A nanobody against ClpS, one replacement at a time

The surface this nanobody covers is formed by two helical stretches and an adjoining loop, where aromatic and aliphatic side chains lie among charged and polar ones. It belongs to ClpS, the ATP-dependent Clp protease adapter protein of Pelagibacterium.

Target sequence: MSDTSTKQRTQTKLKTARPKLHKVILINDDYTPREFVVKVLESVFRLAEPQAESIMMTAHQKGAAVIAVYTKEIAETKADEAIELSQQFGFPLMVTTEPEE

Starting nanobody: QVQLQESGGGLVQAGGSLRLSCAASGRTSSVNAMGWFRQAPGKEREFVATILLAIGYTYYTDSVKGRFTISRDNAKNTVYLQMNSLKPDDTAVYYCAAGSVRFDEITIPSAYAYWGQGTQVTVSS

Co-folded model of the target and the binder:
Amino acid sequence: MSDTSTKQRTQTKLKTARPKLHKVILINDDYTPREFVVKVLESVFRLAEPQAESIMMTAHQKGAAVIAVYTKEIAETKADEAIELSQQFGFPLMVTTEPEE
Amino acid sequence: QVQLQESGGGLVQAGGSLRLSCAASGRTSSVNAMGWFRQAPGKEREFVATILLAIGYTYYTDSVKGRFTISRDNAKNTVYLQMNSLKPDDTAVYYCAAGSVRFDEITIPSAYAYWGQGTQVTVSS
């Protein structure tokens, strides 16, 4: 485990250059149609259709899936956009963010 | 608050194509869907196609699938209906509609708050 010390020093040297990254996570729900979820992923997160389908299916099968990783501010904005868009059309889509560590 | 202007209708031979346009102006920020309905003489207005603007989801009535394509111009608040392989049964006045529409109401005329004046499409044999 000697490499752990090296990681700590590297993190210290980079602290001023890089904001902390955050995952945006799709949470499965039983009300939002699969094709609608794919379209939200494509439009809000600019994903290609095969990738969006894979993420939707992962959320369906495992309960959650990582959509993308951004800086905190962008991740929160993207999550809010997806939620608000789904609410306009009458769906309770759940998208959350958490730090990537 | 939203004005819709259709264009592109006309007379065309069976098997031909037309492209309808619908330009939206006014307070379009409240509009999440734009679509096309049509009405033949003596019939009720029927759903043709819609696009959910923010996500690009498209939906078509069965009789036009594979022949008609709805699309939008992101820069101009304009929606198009490309109509290929036209049949005499497609003859109707085509209306553009727009509104703040729930997903389970996208085929229902009363869910759309704004309507164009209509454009005539006539398909001759």
């Amino acid at each position: 485990m000697s490499d752990t010390s090296t990681k700590q020093r590297t993190q210290t040297k980079l602290k001023t250059a890089r904001p902390k990254l955050h995952k945006v996570i799709l949470i499965n729900d039983d009300y939002t149609p699969r094709e609608f979820v794919v379209k939200v992923l494509e439009s809000v997160f600019r994903l290609a259709e095969p990738q969006a389908e894979s993420i939707m299916m992962t959320a369906h099968q495992k309960g959650a899936a990582v959509i993308a990783v951004y800086t905190k501010e962008i991740a929160e904005t993207k999550a809010d956009e997806a939620i608000e868009l789904s609410q306009q059309f009458g769906f309770p889509l759940m998208v959350t963010t958490e730090p990537e560590e | 608050q939203v004005q819709l202007q259709e264009s592109g209708g006309g007379l065309v031979q069976a098997g031909g194509s037309l492209r309808l346009s619908c330009a939206a102006s006014g307070r379009t920020s409240s509009v999440n869907a734009m679509g096309w309905f049509r009405q033949a003489p003596g019939k009720e207005r029927e759903f043709v196609a819609t696009i959910l603007l923010a996500i690009g989801y498209t939906y078509y009535t069965d009789s036009v699938k594979g022949r008609f394509t709805i699309s939008r111009d992101n820069a101009k608040n304009t929606v198009y209906l490309q109509m290929n392989s036209l049949k005499p049964d497609d003859t109707a006045v085509y209306y553009c509609a727009a509104g703040s529409v729930r997903f389970d109401e996208i085929t229902i005329p009363s869910a759309y708050a704004y309507w164009g004046q209509g454009t005539q499409v006539t398909v001759s044999s």

All structures and all gains or losses in binding described here are computed predictions, and none has been checked by experiment. Residues are numbered sequentially along each chain, without an antibody numbering scheme. Every replacement is in the nanobody, and each variant is compared with its parent, the best design up to that point.

1. Binder Tyr59, in CDR2, has no steady contact with the target. What happens on changing tyrosine 59 to tryptophan? Result: The modelled interface deteriorates, and the parent stays. The variant cannot be placed reliably on ClpS, so there are no contacts to explain why the larger ring fares poorly in this parent.

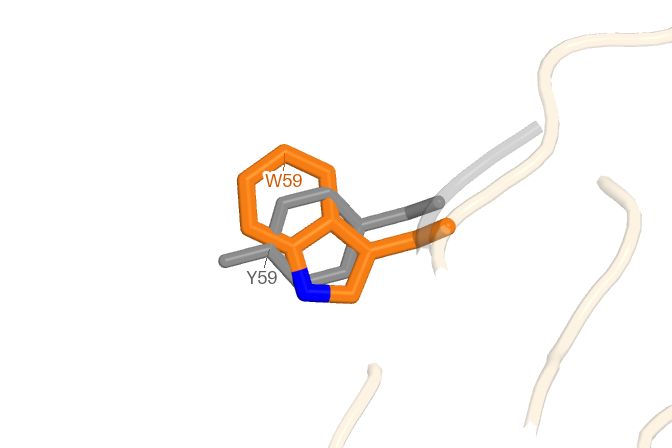
Tyrosine 59 to tryptophan, with no target residue near enough to draw; close-ups show the old side chain in gray, the new in orange and target residues in blue. In every panel, a dashed line is a polar contact in that particular model; the text counts only contacts that most of the models share.

2. Binder Tyr57, also in CDR2, rests against the target's Glu35 and Lys39. How does tyrosine 57 to histidine fare? Result: The modelled interface deteriorates sharply, leaving no trustworthy binding position. The smaller, more polar ring may cover the carbon stems of these charged side chains less well.

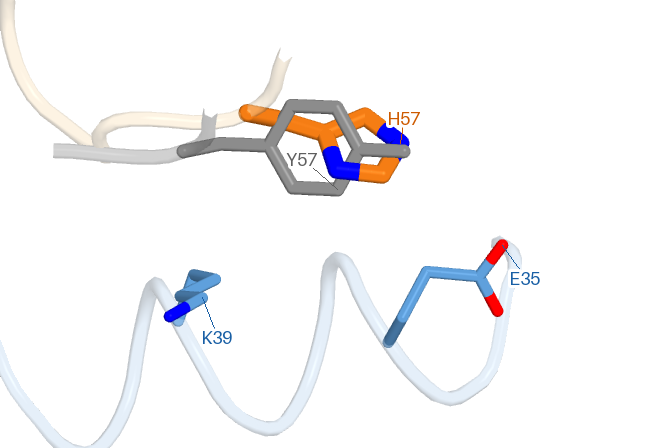
Tyrosine 57 to histidine, with target Glu35 and Lys39.

3. Binder Ile55, in CDR2, nestles among the target's Phe36, Lys39, Val40 and Leu85. What follows from isoleucine 55 to methionine? Result: A large deterioration of the modelled interface follows, and the placement becomes uncertain. Both residues are hydrophobic, so shape probably matters: a compact, branched side chain may fill this spot better than a flexible one.

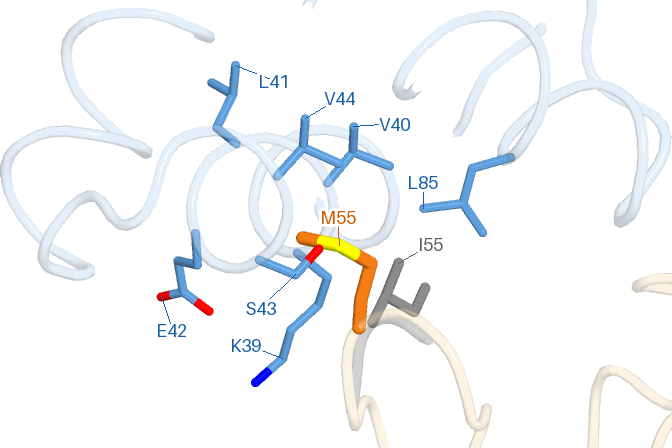
Isoleucine 55 to methionine, overlaid on the parent's pose, with target Lys39, Val40, Ser43, Leu85 and neighbours.

4. Binder Val101, in CDR3, only grazes the target's Gln88 and Phe89. What is the effect of valine 101 to histidine? Result: The modelled interface deteriorates greatly, with no dependable arrangement of the two proteins. Such faint contact does not explain the loss. Valine may instead help hold CDR3 in shape.

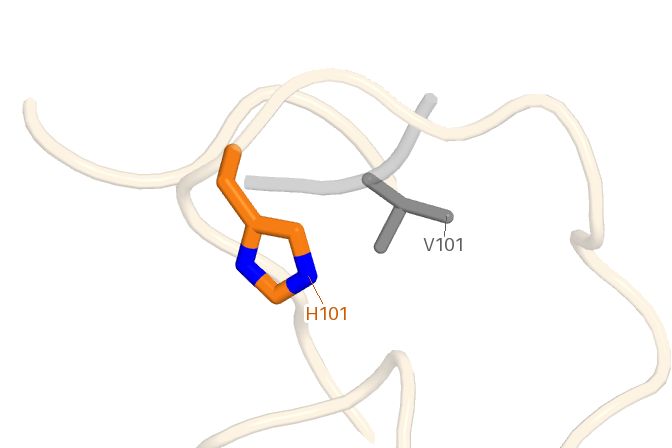
Valine 101 to histidine, overlaid on the parent's pose, with no target residue near enough to draw.

5. The parent still has Tyr57 against the target's Glu35 and Lys39. What does tyrosine 57 to valine do? Result: The modelled interface deteriorates steeply, and the binding position is unresolved. Valine is hydrophobic but short, so, like histidine, it may lack the reach this position needs.

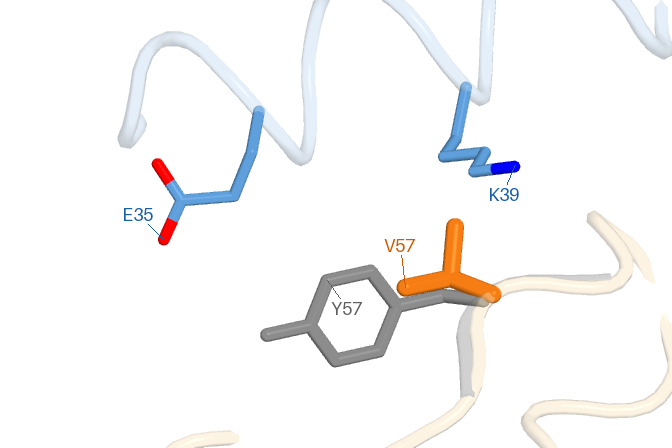
Tyrosine 57 to valine, overlaid on the parent's pose, with target Glu35 and Lys39.

6. With binder Tyr57 on the same target pair, Glu35 and Lys39, what comes of tyrosine 57 to methionine? Result: The modelled interface improves, and this variant becomes the parent. Met57 keeps both contacts and also reaches the target's Phe36, while binder Phe103 loses touch with that ring. A long, flexible, nonpolar chain seems able to lie along the charged residues and extend to the aromatic one, as histidine and valine presumably cannot.

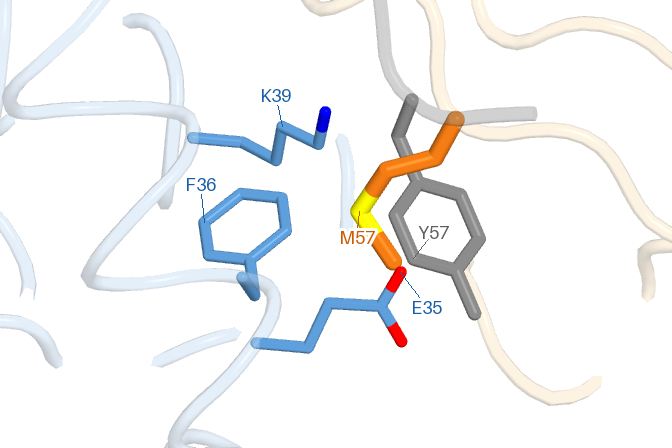
Tyrosine 57 to methionine, with target Glu35, Phe36 and Lys39.

7. Binder Leu52, in CDR2, sits against the ring of the target's Phe89. How does the design respond to leucine 52 to arginine? Result: The modelled interface deteriorates severely, and no credible complex emerges. A long, charged side chain is probably hard to accommodate in this nonpolar spot, where it would lose access to water.

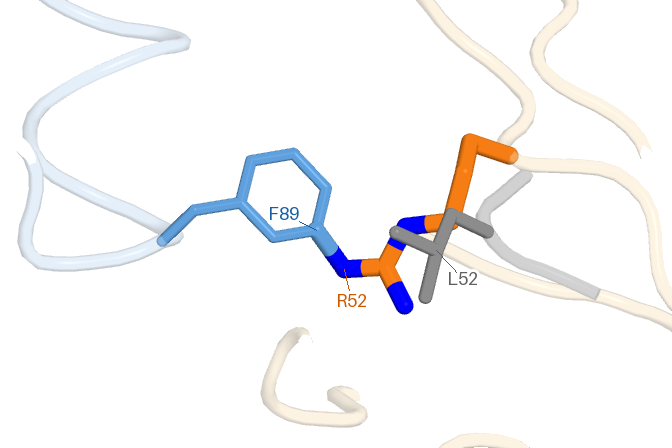
Leucine 52 to arginine, with target Phe89.

8. Binder Val101 still just brushes the target's Gln88 and Phe89. What happens with valine 101 to glutamate? Result: There is a large deterioration in the modelled interface, and the placement is again unreliable. Taken with histidine, this suggests that the position dislikes polar side chains, perhaps because of packing within the nanobody.

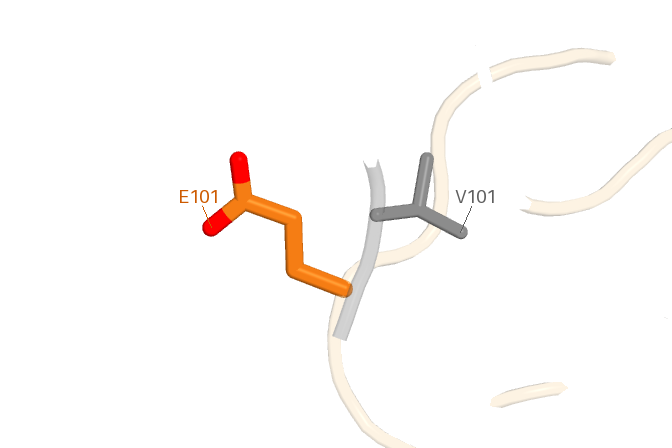
Valine 101 to glutamate, with no target residue near enough to draw.

9. Binder Arg102, in CDR3, lightly touches the target's Gln88, Phe89 and Gly90. What does arginine 102 to glutamine bring? Result: The modelled interface deteriorates, and the parent is kept. Gln102 makes the same light contacts, so they offer no explanation. Arginine's charge or greater length may contribute.

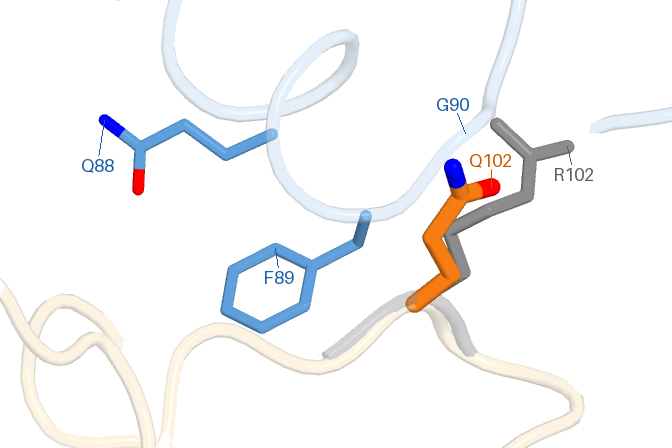
Arginine 102 to glutamine, with target Gln88, Phe89 and Gly90.

10. Binder Phe103, in CDR3, lies against the target's Phe91, and its backbone forms a hydrogen bond with the backbone of target Phe89. How does phenylalanine 103 to isoleucine compare? Result: The modelled interface deteriorates, although Ile103 retains both interactions. A branched side chain may meet Phe91 less snugly than a flat ring does.

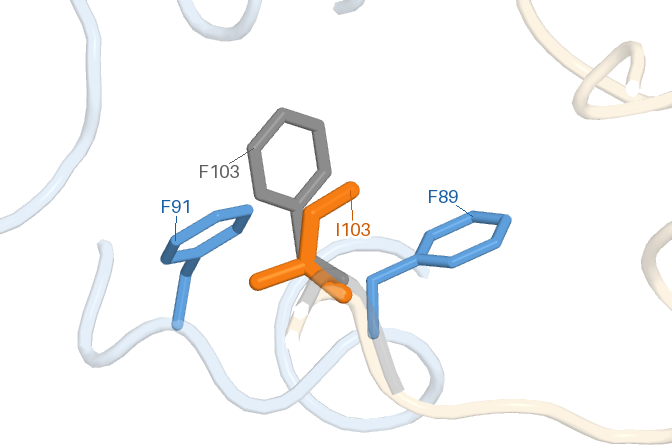
Phenylalanine 103 to isoleucine, with target Phe89 and Phe91.

11. Binder Phe103 still has its backbone bond to target Phe89 and its contact with Phe91. What about phenylalanine 103 to histidine? Result: This replacement improves the modelled interface and is carried forward. His103 preserves both interactions and adds contact with the target's Gly90, while binder Met57 lets go of Lys39. A smaller, polar ring may settle closer to the loop backbone while still offering Phe91 a flat face.

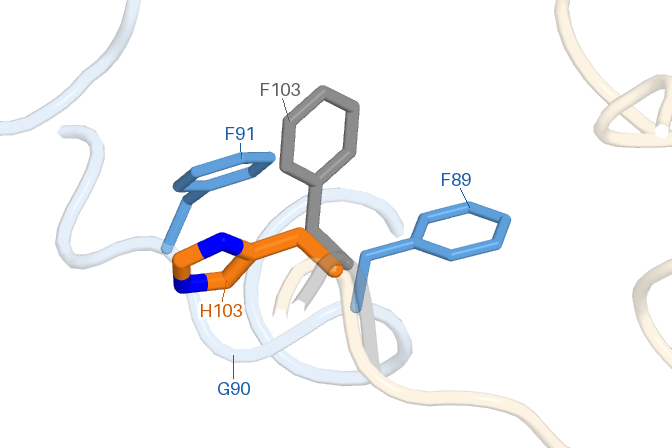
Phenylalanine 103 to histidine, with target Phe89, Gly90 and Phe91.

12. Binder His103 now meets the target's Gly90 and Phe91, with the backbone bond to Phe89. What follows from histidine 103 to aspartate? Result: The modelled interface deteriorates, so histidine stays. Asp103 keeps the bond and the Phe91 contact but loses Gly90. Polarity alone does not seem to be enough, since both replacements without a ring, isoleucine and aspartate, fall behind their parents.

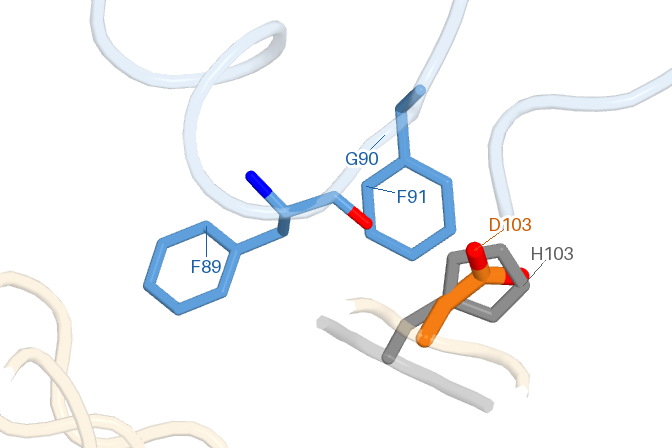
Histidine 103 to aspartate, with target Phe89, Gly90 and Phe91.

13. In a parent that now carries Met57 and His103, binder Tyr59 has no lasting target contact. What does tyrosine 59 to tryptophan do here? Result: The modelled interface improves greatly, making this the new parent. Trp59 reaches the target's Phe89. Elsewhere, binder Ile55 picks up target Val40 and Ser43 and binder His103 settles against Phe89, while binder Asn32 eases away from it. The larger ring probably helps enclose Phe89. The same replacement was unfavorable in the first variant, so its value apparently depends on Met57, His103 or both; these variants do not distinguish which.

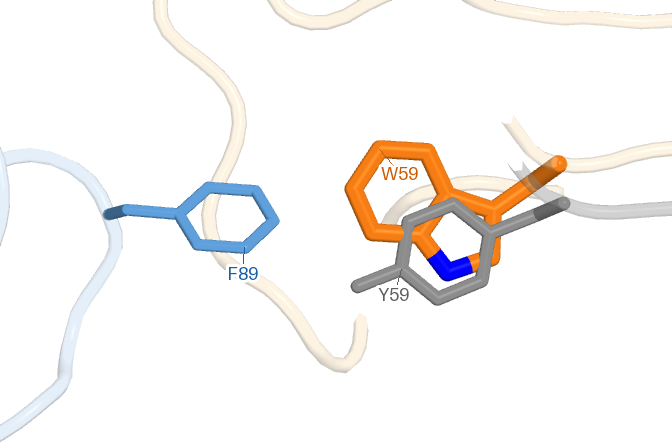
Tyrosine 59 to tryptophan, with target Phe89.

14. Binder Leu52 shares the target's Phe89 with Trp59. What is the effect of leucine 52 to tyrosine? Result: The modelled interface deteriorates drastically, and the variant finds no convincing position. An aromatic partner might seem suited to phenylalanine, but tyrosine is probably too bulky and rigid for the space leucine fills.

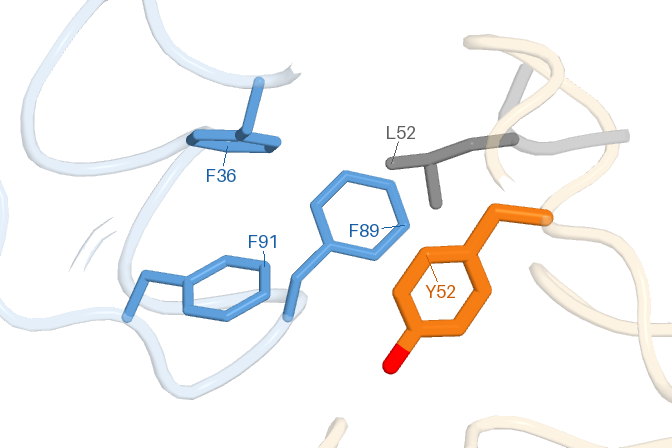
Leucine 52 to tyrosine, with target Phe36, Phe89 and Phe91.

15. Binder Leu52 remains against the target's Phe89. How does leucine 52 to proline fare? Result: Here too the modelled interface deteriorates sharply, with the placement left in doubt. Proline is shorter, constrains the backbone and cannot donate a backbone hydrogen bond, so it may both weaken the packing and distort CDR2.

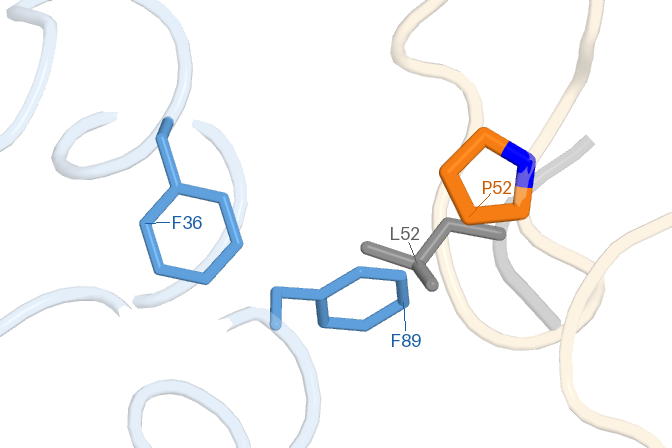
Leucine 52 to proline, with target Phe36 and Phe89.

16. Binder Asn32, in CDR1, makes only glancing contact with the target's Gln88 and Phe89. What comes of asparagine 32 to phenylalanine? Result: The modelled interface deteriorates, and asparagine is retained. Phe32 does press against target Leu85, Gln88 and Phe89, so the added contact does not explain the outcome. The ring may crowd its neighbours.

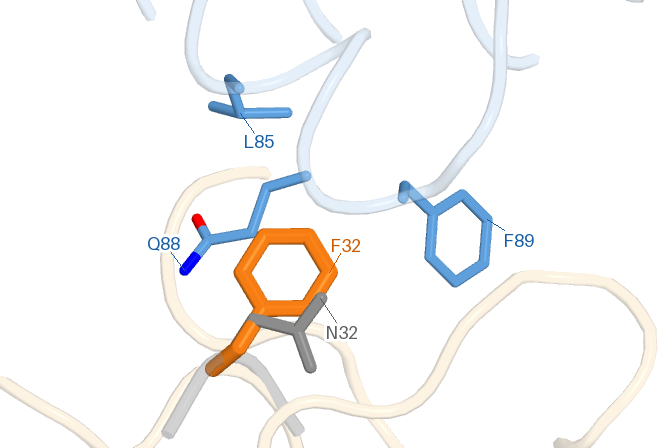
Asparagine 32 to phenylalanine, with target Leu85, Gln88 and Phe89.

17. Binder Val101 still skims the target's Gln88 and Phe89. What does valine 101 to isoleucine change? Result: The modelled interface is essentially unchanged, and the parent stands. Ile101 makes the same faint contacts. Unlike histidine and glutamate in earlier parents, it preserves valine's branched, nonpolar character, which seems to be what counts.

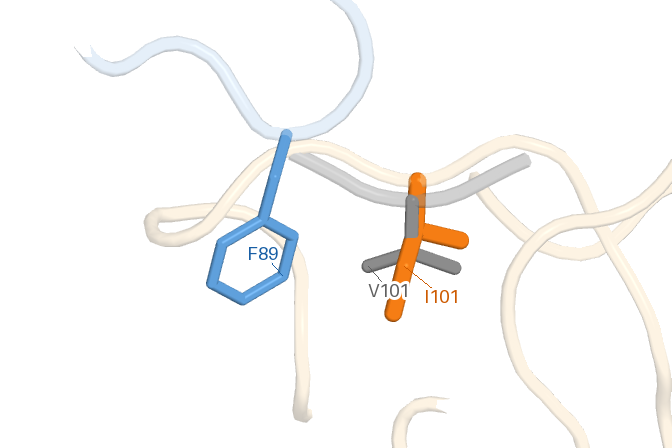
Valine 101 to isoleucine, with target Phe89.

18. Binder Asn32 sits at the fringe of the target's Gln88 and Phe89. What happens on changing asparagine 32 to aspartate? Result: The modelled interface deteriorates, even though Asp32 forms a hydrogen bond to Gln88. That bond may not repay the cost of partly burying a charge. With the phenylalanine result, this points to a preference for a small, neutral residue.

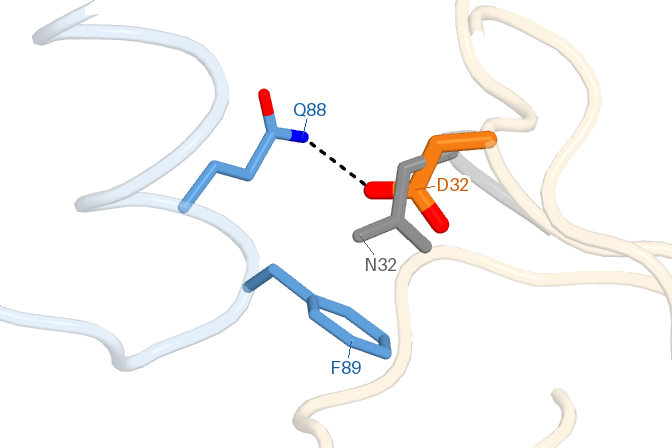
Asparagine 32 to aspartate, with target Gln88 and Phe89.

19. Binder Leu52 rests on the target's Phe89. What follows from leucine 52 to methionine? Result: The modelled interface deteriorates, though less than with arginine, tyrosine or proline, and leucine stays. Met52 touches target Phe36 and Leu85 as well as Phe89. Its nonpolar chain is probably easier to accommodate than those other replacements, but may fit less precisely than leucine's branched tip.

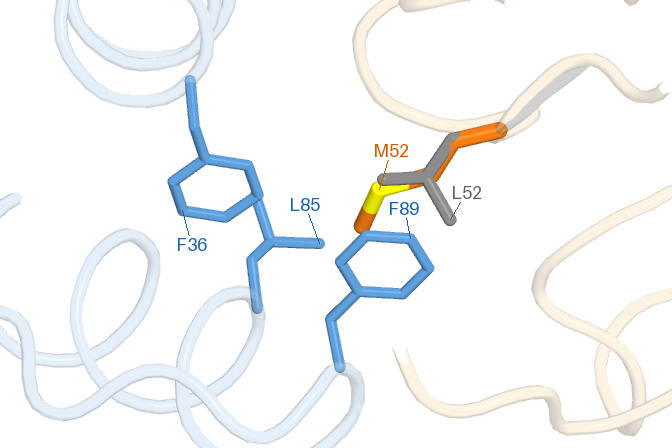
Leucine 52 to methionine, with target Phe36, Leu85 and Phe89.

The best design overall is variant 13, which combines tyrosine 57 to methionine, phenylalanine 103 to histidine and tyrosine 59 to tryptophan. Its modelled interface improves greatly on the starting one and is predicted with confidence.

Final nanobody: QVQLQESGGGLVQAGGSLRLSCAASGRTSSVNAMGWFRQAPGKEREFVATILLAIGMTWYTDSVKGRFTISRDNAKNTVYLQMNSLKPDDTAVYYCAAGSVRHDEITIPSAYAYWGQGTQVTVSS

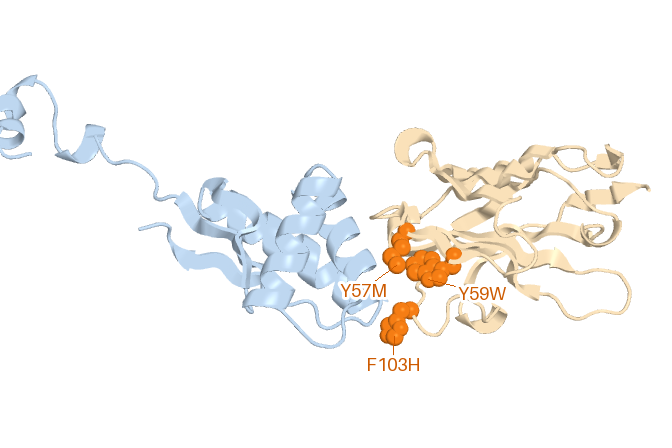
The whole final complex, with the target in pale blue, the binder in pale orange and the side chains that differ from the start as orange spheres.

On this target, the predictions favor a binder that surrounds Phe89. Binder Leu52, Trp59, Arg102, His103 and Ile106 all lie against it, and His103 also bonds to its backbone. Position 52 does best with leucine, position 102 with arginine over glutamine, and position 103 with a small, flat ring that meets target Gly90 and Phe91. Tryptophan is favored at 59 in the design that already has Met57 and His103.

On the neighbouring helical surface, the predictions favor branched isoleucine at binder position 55, among target Phe36, Lys39, Val40, Ser43 and Leu85, and a long, nonpolar side chain at 57, against target Glu35 and Phe36. At the edge, they favor valine or isoleucine at binder position 101 and neutral asparagine at 32.

They disfavor charge, bulk or proline at binder position 52, shorter side chains at 57, polar ones at 101, and the loss of the ring at 103. They also caution against adding contacts for their own sake: Phe32, Asp32 and Met52 each gain an interaction, yet each is predicted to bind less well than its parent.